Target: a DUF2147 domain-containing protein from Roseobacteraceae.

Target sequence: MIRIVATLALSLATTAVPAAAQDLLGGYFAFIGTADMHNSKGVRLTNFCGILQQDRANVHKFRIRQEYDEGDPWFTTLAARQKIAADCRIGAGSEYIRNAVLRGEERYVRVQVYGWGGVPEFVVVHEGAG

Starting minibinder sequence: SLLEEARKKNKKAQEDFAKAFEKYVKSGQKDEKDGKDAKNALKAWVAVIAAGGKKLAEDTRKFIKEIKKKFGDKAFADFMAEFNKEMRKAQ

Predicted structure:
């Protein structure tokens, strides 16, 4: 009975600590261009994180690099790329990029990749030209 | 204003880089001195971008498009590789 209380306290602390203790794994520069704004069936994407995932699919699966997008080591598989759509964030002062991309404006971005042990969990998008 | 001065400094650095890079490209991208001059001008321009931050992003993006238009695919690819390298160092 006494260990049940200690276990619950550790579970709460563990939940808070993992959320705060993510590592910066690295980053890449990307050009978010027109090819990223439609899926492989030509349907227009209306979700920014989905567009960001499409950019990595275009680089890794379809071998389409726009304005000389960089490669990356984290998003070579579909399962890894799906984490972009699940949790992509926009850095402070870069929020204008979301609406610009959704309006169809092409943007150069810096994407920082966060996770544990080399495994990506989420990304943060920043203005790439400044 | 401080913004106007930052934009003016950025434009000057862009012009200095464009001149040095054009000379290097005209040499067939083979002249060692011209290559060094272009790289030094690139480093100086990236330092201006880093100091000015996001306020210079629009001007920087516009200039990158001008480089693509002016120099063609190979020279632009070489420029972007070096630009991305220098931008990573400035983070």
């Amino acid at each position: 009975m006494i260990r049940i209380v200690a276990t619950l306290a550790l579970s709460l602390a563990t939940t808070a600590v993992p959320a705060a203790a993510q590592d910066l794994l690295g980053g890449y520069f990307a050009f978010i261009g027109t090819a990223d704004m439609h899926n492989s069936k030509g349907v227009r994407l209306t979700n920014f994180c989905g567009i960001l995932q499409q950019d990595r699919a275009n680089v890794h699966k379809f071998r389409i690099r726009q304005e000389y997008d960089e490669g990356d080591p984290w998003f070579t598989t579909l399962a890894a790329r799906q984490k972009i759509a699940a949790d992509c964030r926009i850095g402070a002062g870069s929020e204008y990029i979301r609406n610009a991309v959704l309006r169809g404006e092409e943007r150069y971005v810096r994407v920082q990749v966060y996770g544990w042990g080399g495994v990506p969990e989420f990304v943060v998008v920043h203005e790439g030209a400044g | 204003s401080l913004l106007e001065e930052a934009r003016k400094k950025n434009k000057k650095a862009q012009e200095d880089f464009a001149k040095a890079f054009e000379k290097y490209v005209k040499s067939g991208q083979k002249d060692e001195k011209d290559g060094k001059d272009a790289k030094n001008a690139l480093k100086a321009w990236v330092a201006v971008i880093a100091a000015g931050g996001k306020k210079l992003a629009e001007d920087t993006r516009k200039f990158i498009k001008e480089i693509k238009k002016k120099f063609g695919d190979k020279a632009f690819a070489d420029f972007m590789a070096e630009f991305n390298k220098e931008m990573r160092k400035a983070q």

All structures and binding effects here are computed rather than measured, so they may be mistaken.

## Mutant 1: I64M, F76M, M80L

In the starting binder, I64 on helix 3 has no steady contact with the target. On helix 4, F76 rests against target Y68 and M80 against target Y108.

Computed binding goes up sharply, and this mutant becomes the best design so far. M64 now reaches Y108, M76 trades Y68 for target F31, and L80 touches both F31 and Y108. Elsewhere, binder K68 gains a salt bridge to target E106, and binder I49 picks up target A129 as binder A57 loses it. Fuller hydrophobic coverage of F31 and Y108 is a likely reason, though no single substitution can be credited.

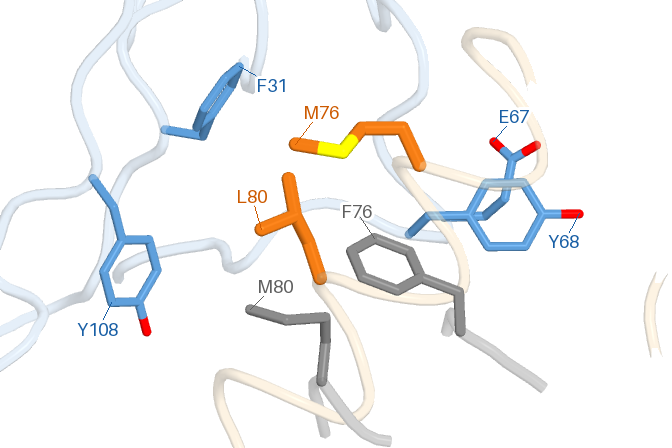
M80L and F76M near target F31, Y68 and Y108, with old side chains in gray, new ones in orange and target residues in blue. These views use one predicted model apiece and draw its polar contacts as dashes; a bond that most other predictions lack is treated as absent in the text.

## Mutant 2: A77W

Binder A77, on helix 4, sits against target Y68.

The modelled interface deteriorates badly, and the substitution is dropped. The mutant has no reliable placement on the target, so its contacts are unknown. Tryptophan may simply be too large for a spot where the helix runs close to the target's loop.

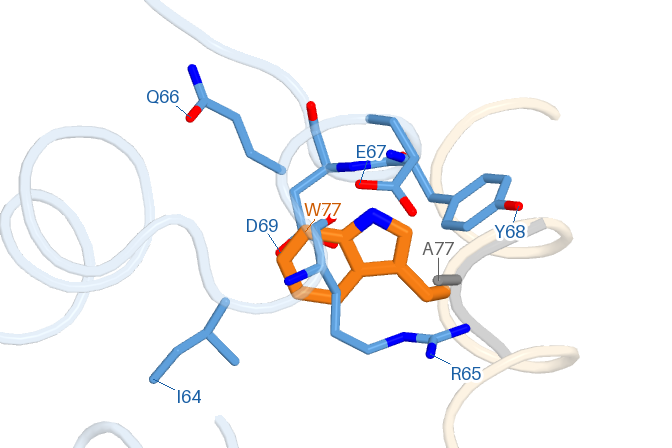
A77W laid onto the earlier design's pose, beside target R65, E67 and Y68.

## Mutant 3: R61D

R61, on binder helix 3, forms a salt bridge with target E105. It also lies against target R107, which shares its positive charge.

Computed binding goes down steeply, so R61 stays. No dependable pose emerges. Aspartate might seem a good partner for R107, but it gives up the salt bridge and probably brings a negative charge too near target E105, E106 and E127.

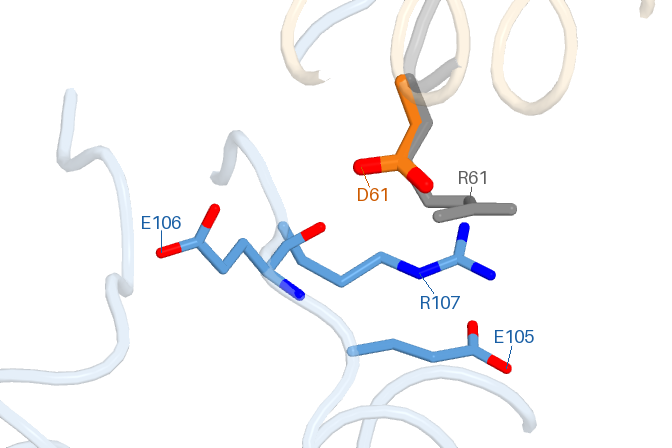
R61D superimposed on the earlier design's pose, with target E105, E106 and R107.

## Mutant 4: D73E, K74G, N84Q

All three positions are on binder helix 4. D73 only grazes target R65, and K74 has no lasting target contact. N84 touches target F29 and E70 and hydrogen-bonds to target Y108.

The result is a large drop in computed binding, and none of the substitutions is kept. The complex cannot be modelled with confidence. Glycine could weaken the helix, and the longer glutamine could misplace the hydrogen bond, but these effects cannot be separated.

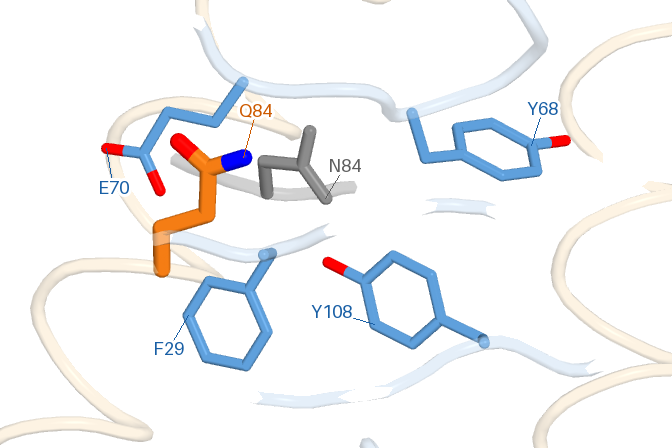
N84Q among target F29, Y68, E70 and Y108.

## Mutant 5: F83L

F83, on binder helix 4, packs against target Y108.

With leucine here the modelled interface deteriorates severely, and F83 is retained. The prediction settles on no trustworthy arrangement. Leucine is still hydrophobic, which suggests that the size or flat face of the ring matters, either against Y108 or in the binder's own packing.

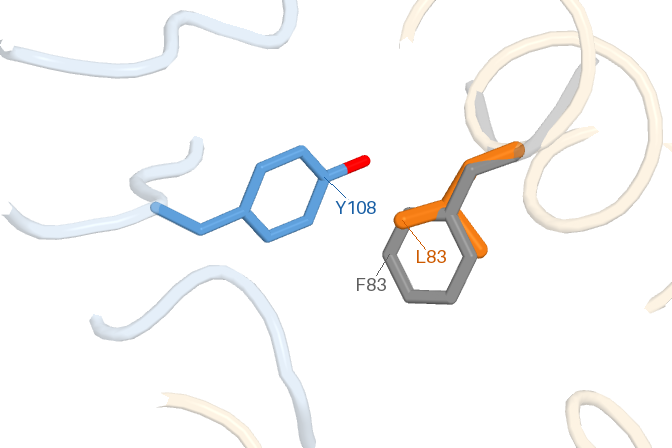
F83L placed on the earlier design's pose, next to target Y108.

## Mutant 6: K74L

Binder K74, on helix 4, makes no consistent contact with the target.

Computed binding goes down a long way, and the mutant is set aside. Its position on the target is uncertain, and the contacts do not explain the loss. The lysine may matter indirectly, through the binder's fold or surface charge.

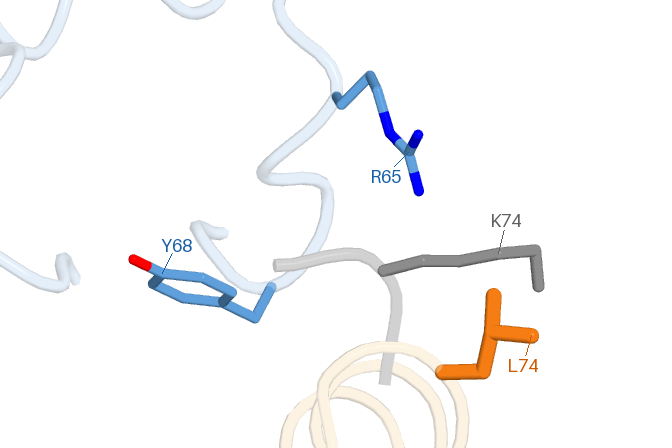
K74L with target R65 and Y68.

## Mutant 7: M76F

Binder M76, on helix 4, touches target F31. This substitution restores the starting residue while leaving M64 and L80 in place.

The modelled interface improves, making this the best design so far. F76 keeps the F31 contact and also reaches target Y68, while binder Q91 gains a hydrogen bond to target R110. Engaging Y68 is a plausible source of the gain. The result also suggests that mutant 1 owes its advantage to I64M, M80L or both.

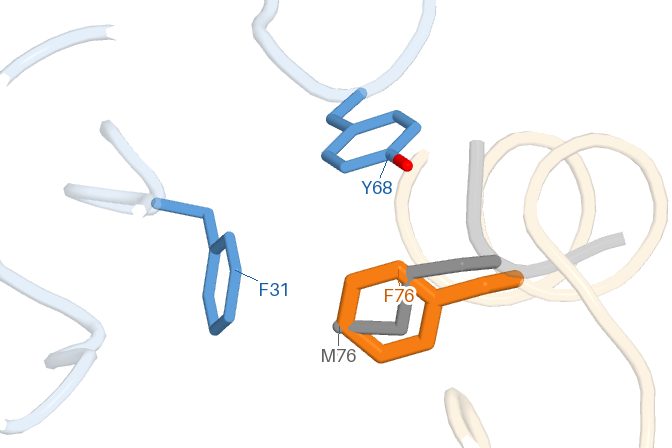
M76F with target F31 and Y68.

## Mutant 8: G53F, M64K, A77N

Binder G53, in the loop before helix 3, just brushes target A129 and G130. Binder M64 lies on target Y108, and binder A77 on target E67.

Computed binding goes down heavily, and all three substitutions are discarded. With no credible pose, the cause stays open. Phenylalanine could strain the glycine loop, lysine could bury a charge against Y108, and asparagine could crowd E67.

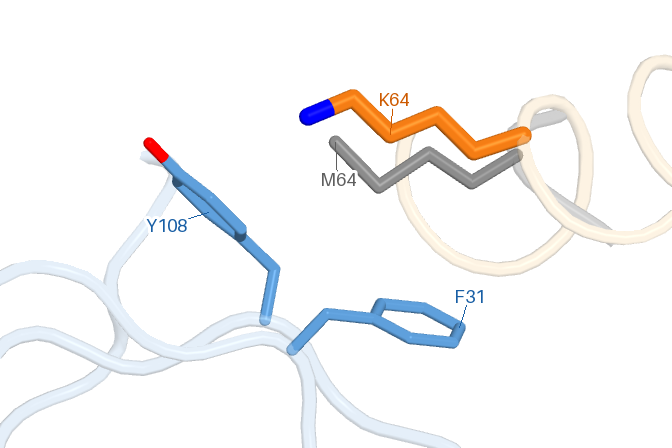
M64K laid over the earlier design's pose, near target F31 and Y108.

## Mutant 9: N84L, R88Y, Q91D

These residues, on helix 4 and the binder's tail, all touch target F29. N84 also hydrogen-bonds to target Y108. R88 forms a salt bridge with target E70 while lying near the like charge of target R110, and Q91 hydrogen-bonds to R110.

A major deterioration of the modelled interface follows, so the best design so far is unchanged. The mutant cannot be placed reliably. Leucine cannot make the hydrogen bond to Y108 and tyrosine cannot make the salt bridge, so lost polar pairings are a reasonable guess, with no one substitution singled out.

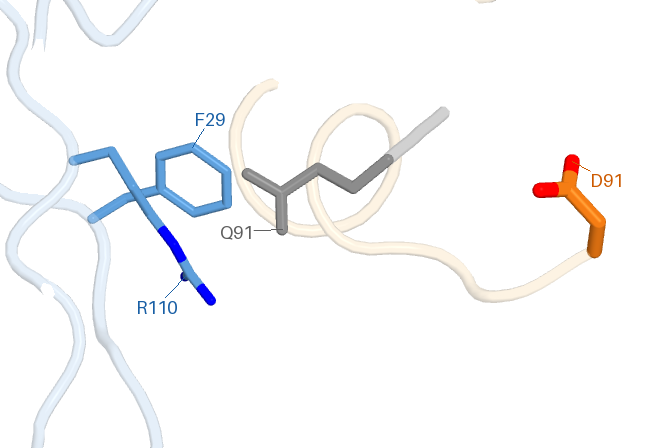
Q91D on the earlier design's pose, beside target F29 and R110.

## Mutant 10: A77E

The methyl group of binder A77 rests on target E67.

Computed binding goes down markedly, and alanine stays. The model finds no convincing binding mode. Glutamate would put a negative charge beside E67 and add bulk. Since tryptophan also fares poorly here, as does the mutant containing asparagine, lack of room is the simplest shared explanation.

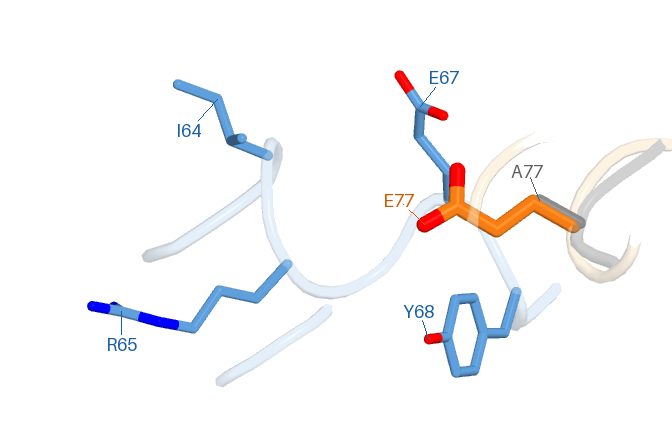
A77E overlaid on the earlier design's pose, with target R65, E67 and Y68.

## Mutant 11: K54Y

K54, at the start of binder helix 3, hydrogen-bonds to the backbone of target A92 and lies along target E127.

The modelled interface deteriorates greatly, and K54 is kept. Y54 makes only glancing contact with target E127 and G130, and the backbone hydrogen bond is gone. A flexible, positive side chain seems better able to reach the backbone carbonyl and complement the nearby acid than a rigid ring.

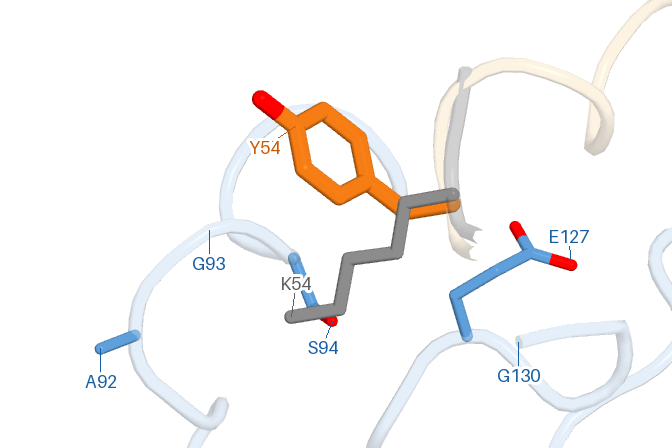
K54Y near target A92, E127 and G130.

## Mutant 12: M64F, K74D, A90Y

Binder M64, on helix 3, contacts target Y108. Neither K74 nor A90, on helix 4, touches the target steadily.

Computed binding goes down by a wide margin, and nothing is carried forward. The predicted pose is too uncertain to read. Phenylalanine may fit less easily than flexible methionine, but replacing K74 alone is already costly in mutant 6, so the loss cannot be pinned on position 64.

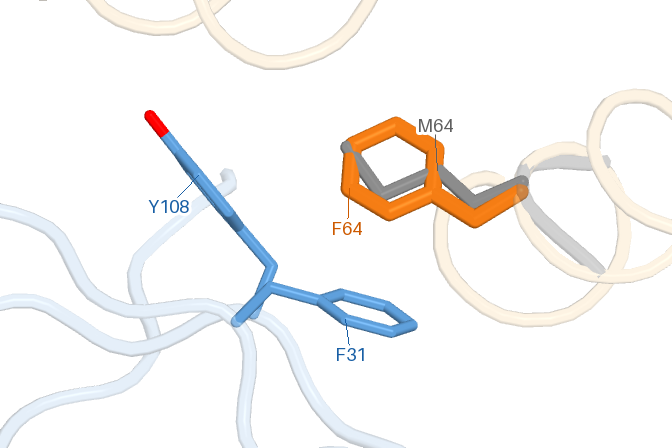
M64F set onto the earlier design's pose, with target F31 and Y108.

## Mutant 13: R61N

Binder R61 still pairs with target E105 while pressing against the positively charged target R107.

Computed binding goes up, and this mutant takes over as the best design so far. N61 keeps the R107 contact and hydrogen-bonds to target E127 and the backbone of target Y108. Binder K65 now touches target E106 and binder Q91 packs against target R110, though binder L80 loses target F31.

The E105 salt bridge is evidently dispensable. A neutral amide probably suits this mixed-charge patch because it avoids repelling R107 and can donate hydrogen bonds. Aspartate, although nearly the same shape, cannot donate them and would repel E127.

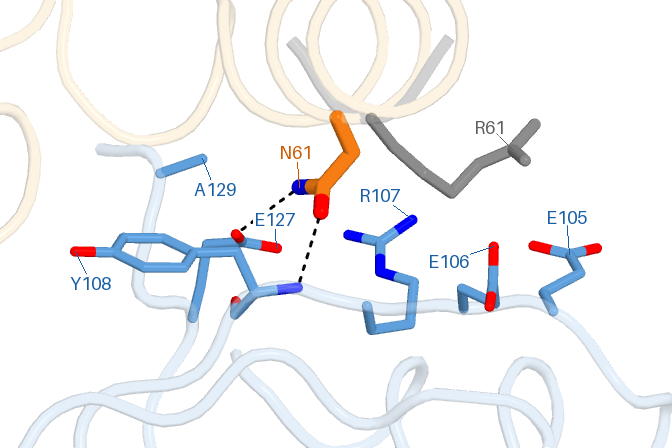
R61N with target R107, Y108 and E127.

## Mutant 14: N84Y

Binder N84 sits against target F29 and E70 and hydrogen-bonds to target Y108.

Here the modelled interface deteriorates substantially, and N84 remains. Y84 touches target F29, Y68 and Y108 and hydrogen-bonds to the backbone of target G128, but the bond to Y108 is lost. Binder I49, K68 and L80 gain contacts, while on helix 3 both N61 and the salt bridge from E58 let go of target R107. The large ring may shift the whole binder at a cost greater than its new packing repays.

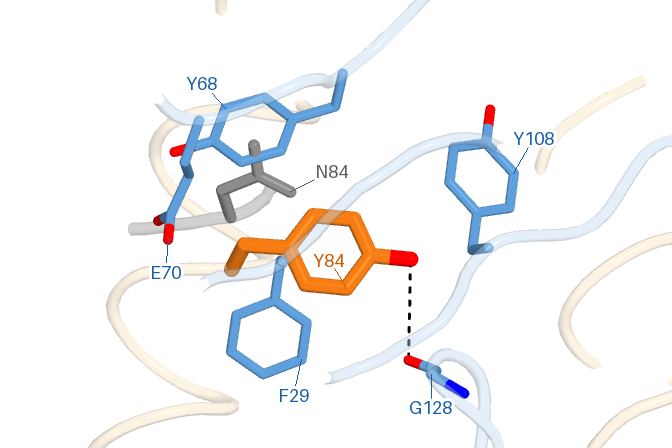
N84Y surrounded by target F29, Y68, Y108 and G128.

## Mutant 15: F76T

Binder F76 lies against target F31 and Y68.

Computed binding stays about level, and the best design so far keeps F76. T76 touches only Y68, but binder K68 and L80 take up F31, and binder D73 gains a hydrogen bond to Y68. Some contacts go, including that of L80 with target Y108. Neighbouring residues appear to compensate, so a ring is not essential here. Phenylalanine and threonine both reach Y68, whereas methionine does not.

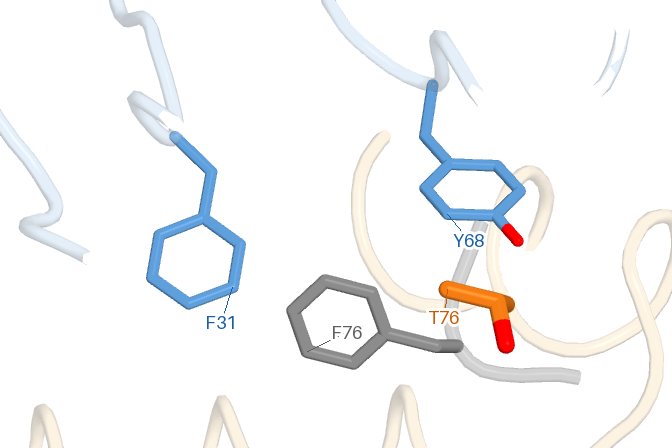
F76T beside target F31 and Y68.

## Mutant 16: L80Y

L80, on binder helix 4, touches target Y68 and Y108.

The modelled interface deteriorates, and leucine is retained. Y80 keeps both partners, adds target F31 and D69, and hydrogen-bonds to the F31 backbone, while binder N84 loses target E70. These contacts do not readily explain the decline, though crowding or the cost of burying a hydroxyl may contribute.

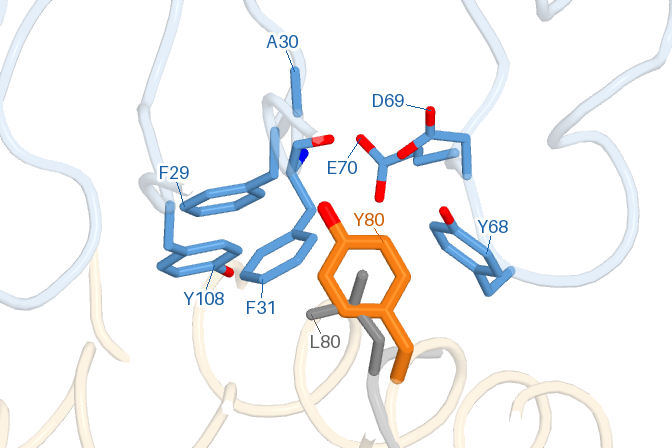
L80Y among target F31, Y68, D69 and Y108.

## Final design and target preferences

The overall best is mutant 13, which differs from the start by R61N, I64M and M80L. Its computed binding is far higher, and its interface is predicted with confidence.

Final sequence: SLLEEARKKNKKAQEDFAKAFEKYVKSGQKDEKDGKDAKNALKAWVAVIAAGGKKLAEDTNKFMKEIKKKFGDKAFADFLAEFNKEMRKAQ

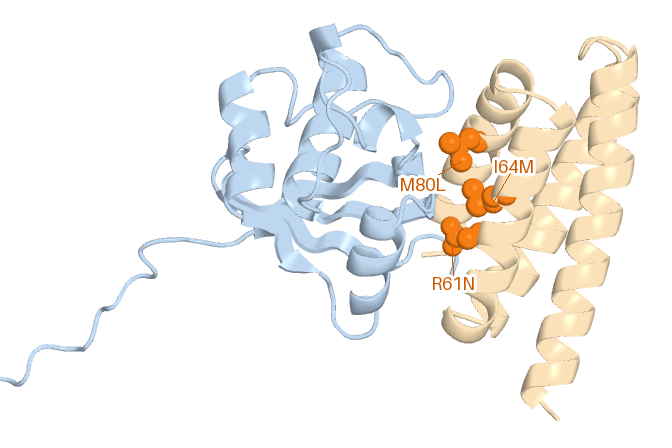
The final complex, with the target in pale blue, the binder in pale orange and side chains that differ from the start as orange spheres.

The predictions favor hydrophobic coverage of the target's aromatic residues F29, F31, Y68 and Y108, supplied by binder M64, F76, L80, F83 and M87. Position 83 prefers phenylalanine to leucine, and position 80 prefers leucine to tyrosine. Position 76 accepts phenylalanine or threonine, both of which reach Y68. Methionine at 64 is supported only in combination with other substitutions, and M87 is untested.

Around this patch, the predictions favor specific polar partners on the binder: a neutral amide at 61 for target E127 and the Y108 backbone, asparagine at 84 for Y108, and lysine at 54 for the A92 backbone. The modelled salt bridges from binder E58, K68 and R88 to target R107, E106 and E70 complete the rim, although none is tested alone.

The predictions argue against acidic residues at binder positions 61 and 77 and against large rings at 54, 77, 80 and 84, even where a ring adds contacts. They also favor keeping A77 small and leaving K74 in place, despite its lack of a steady target contact.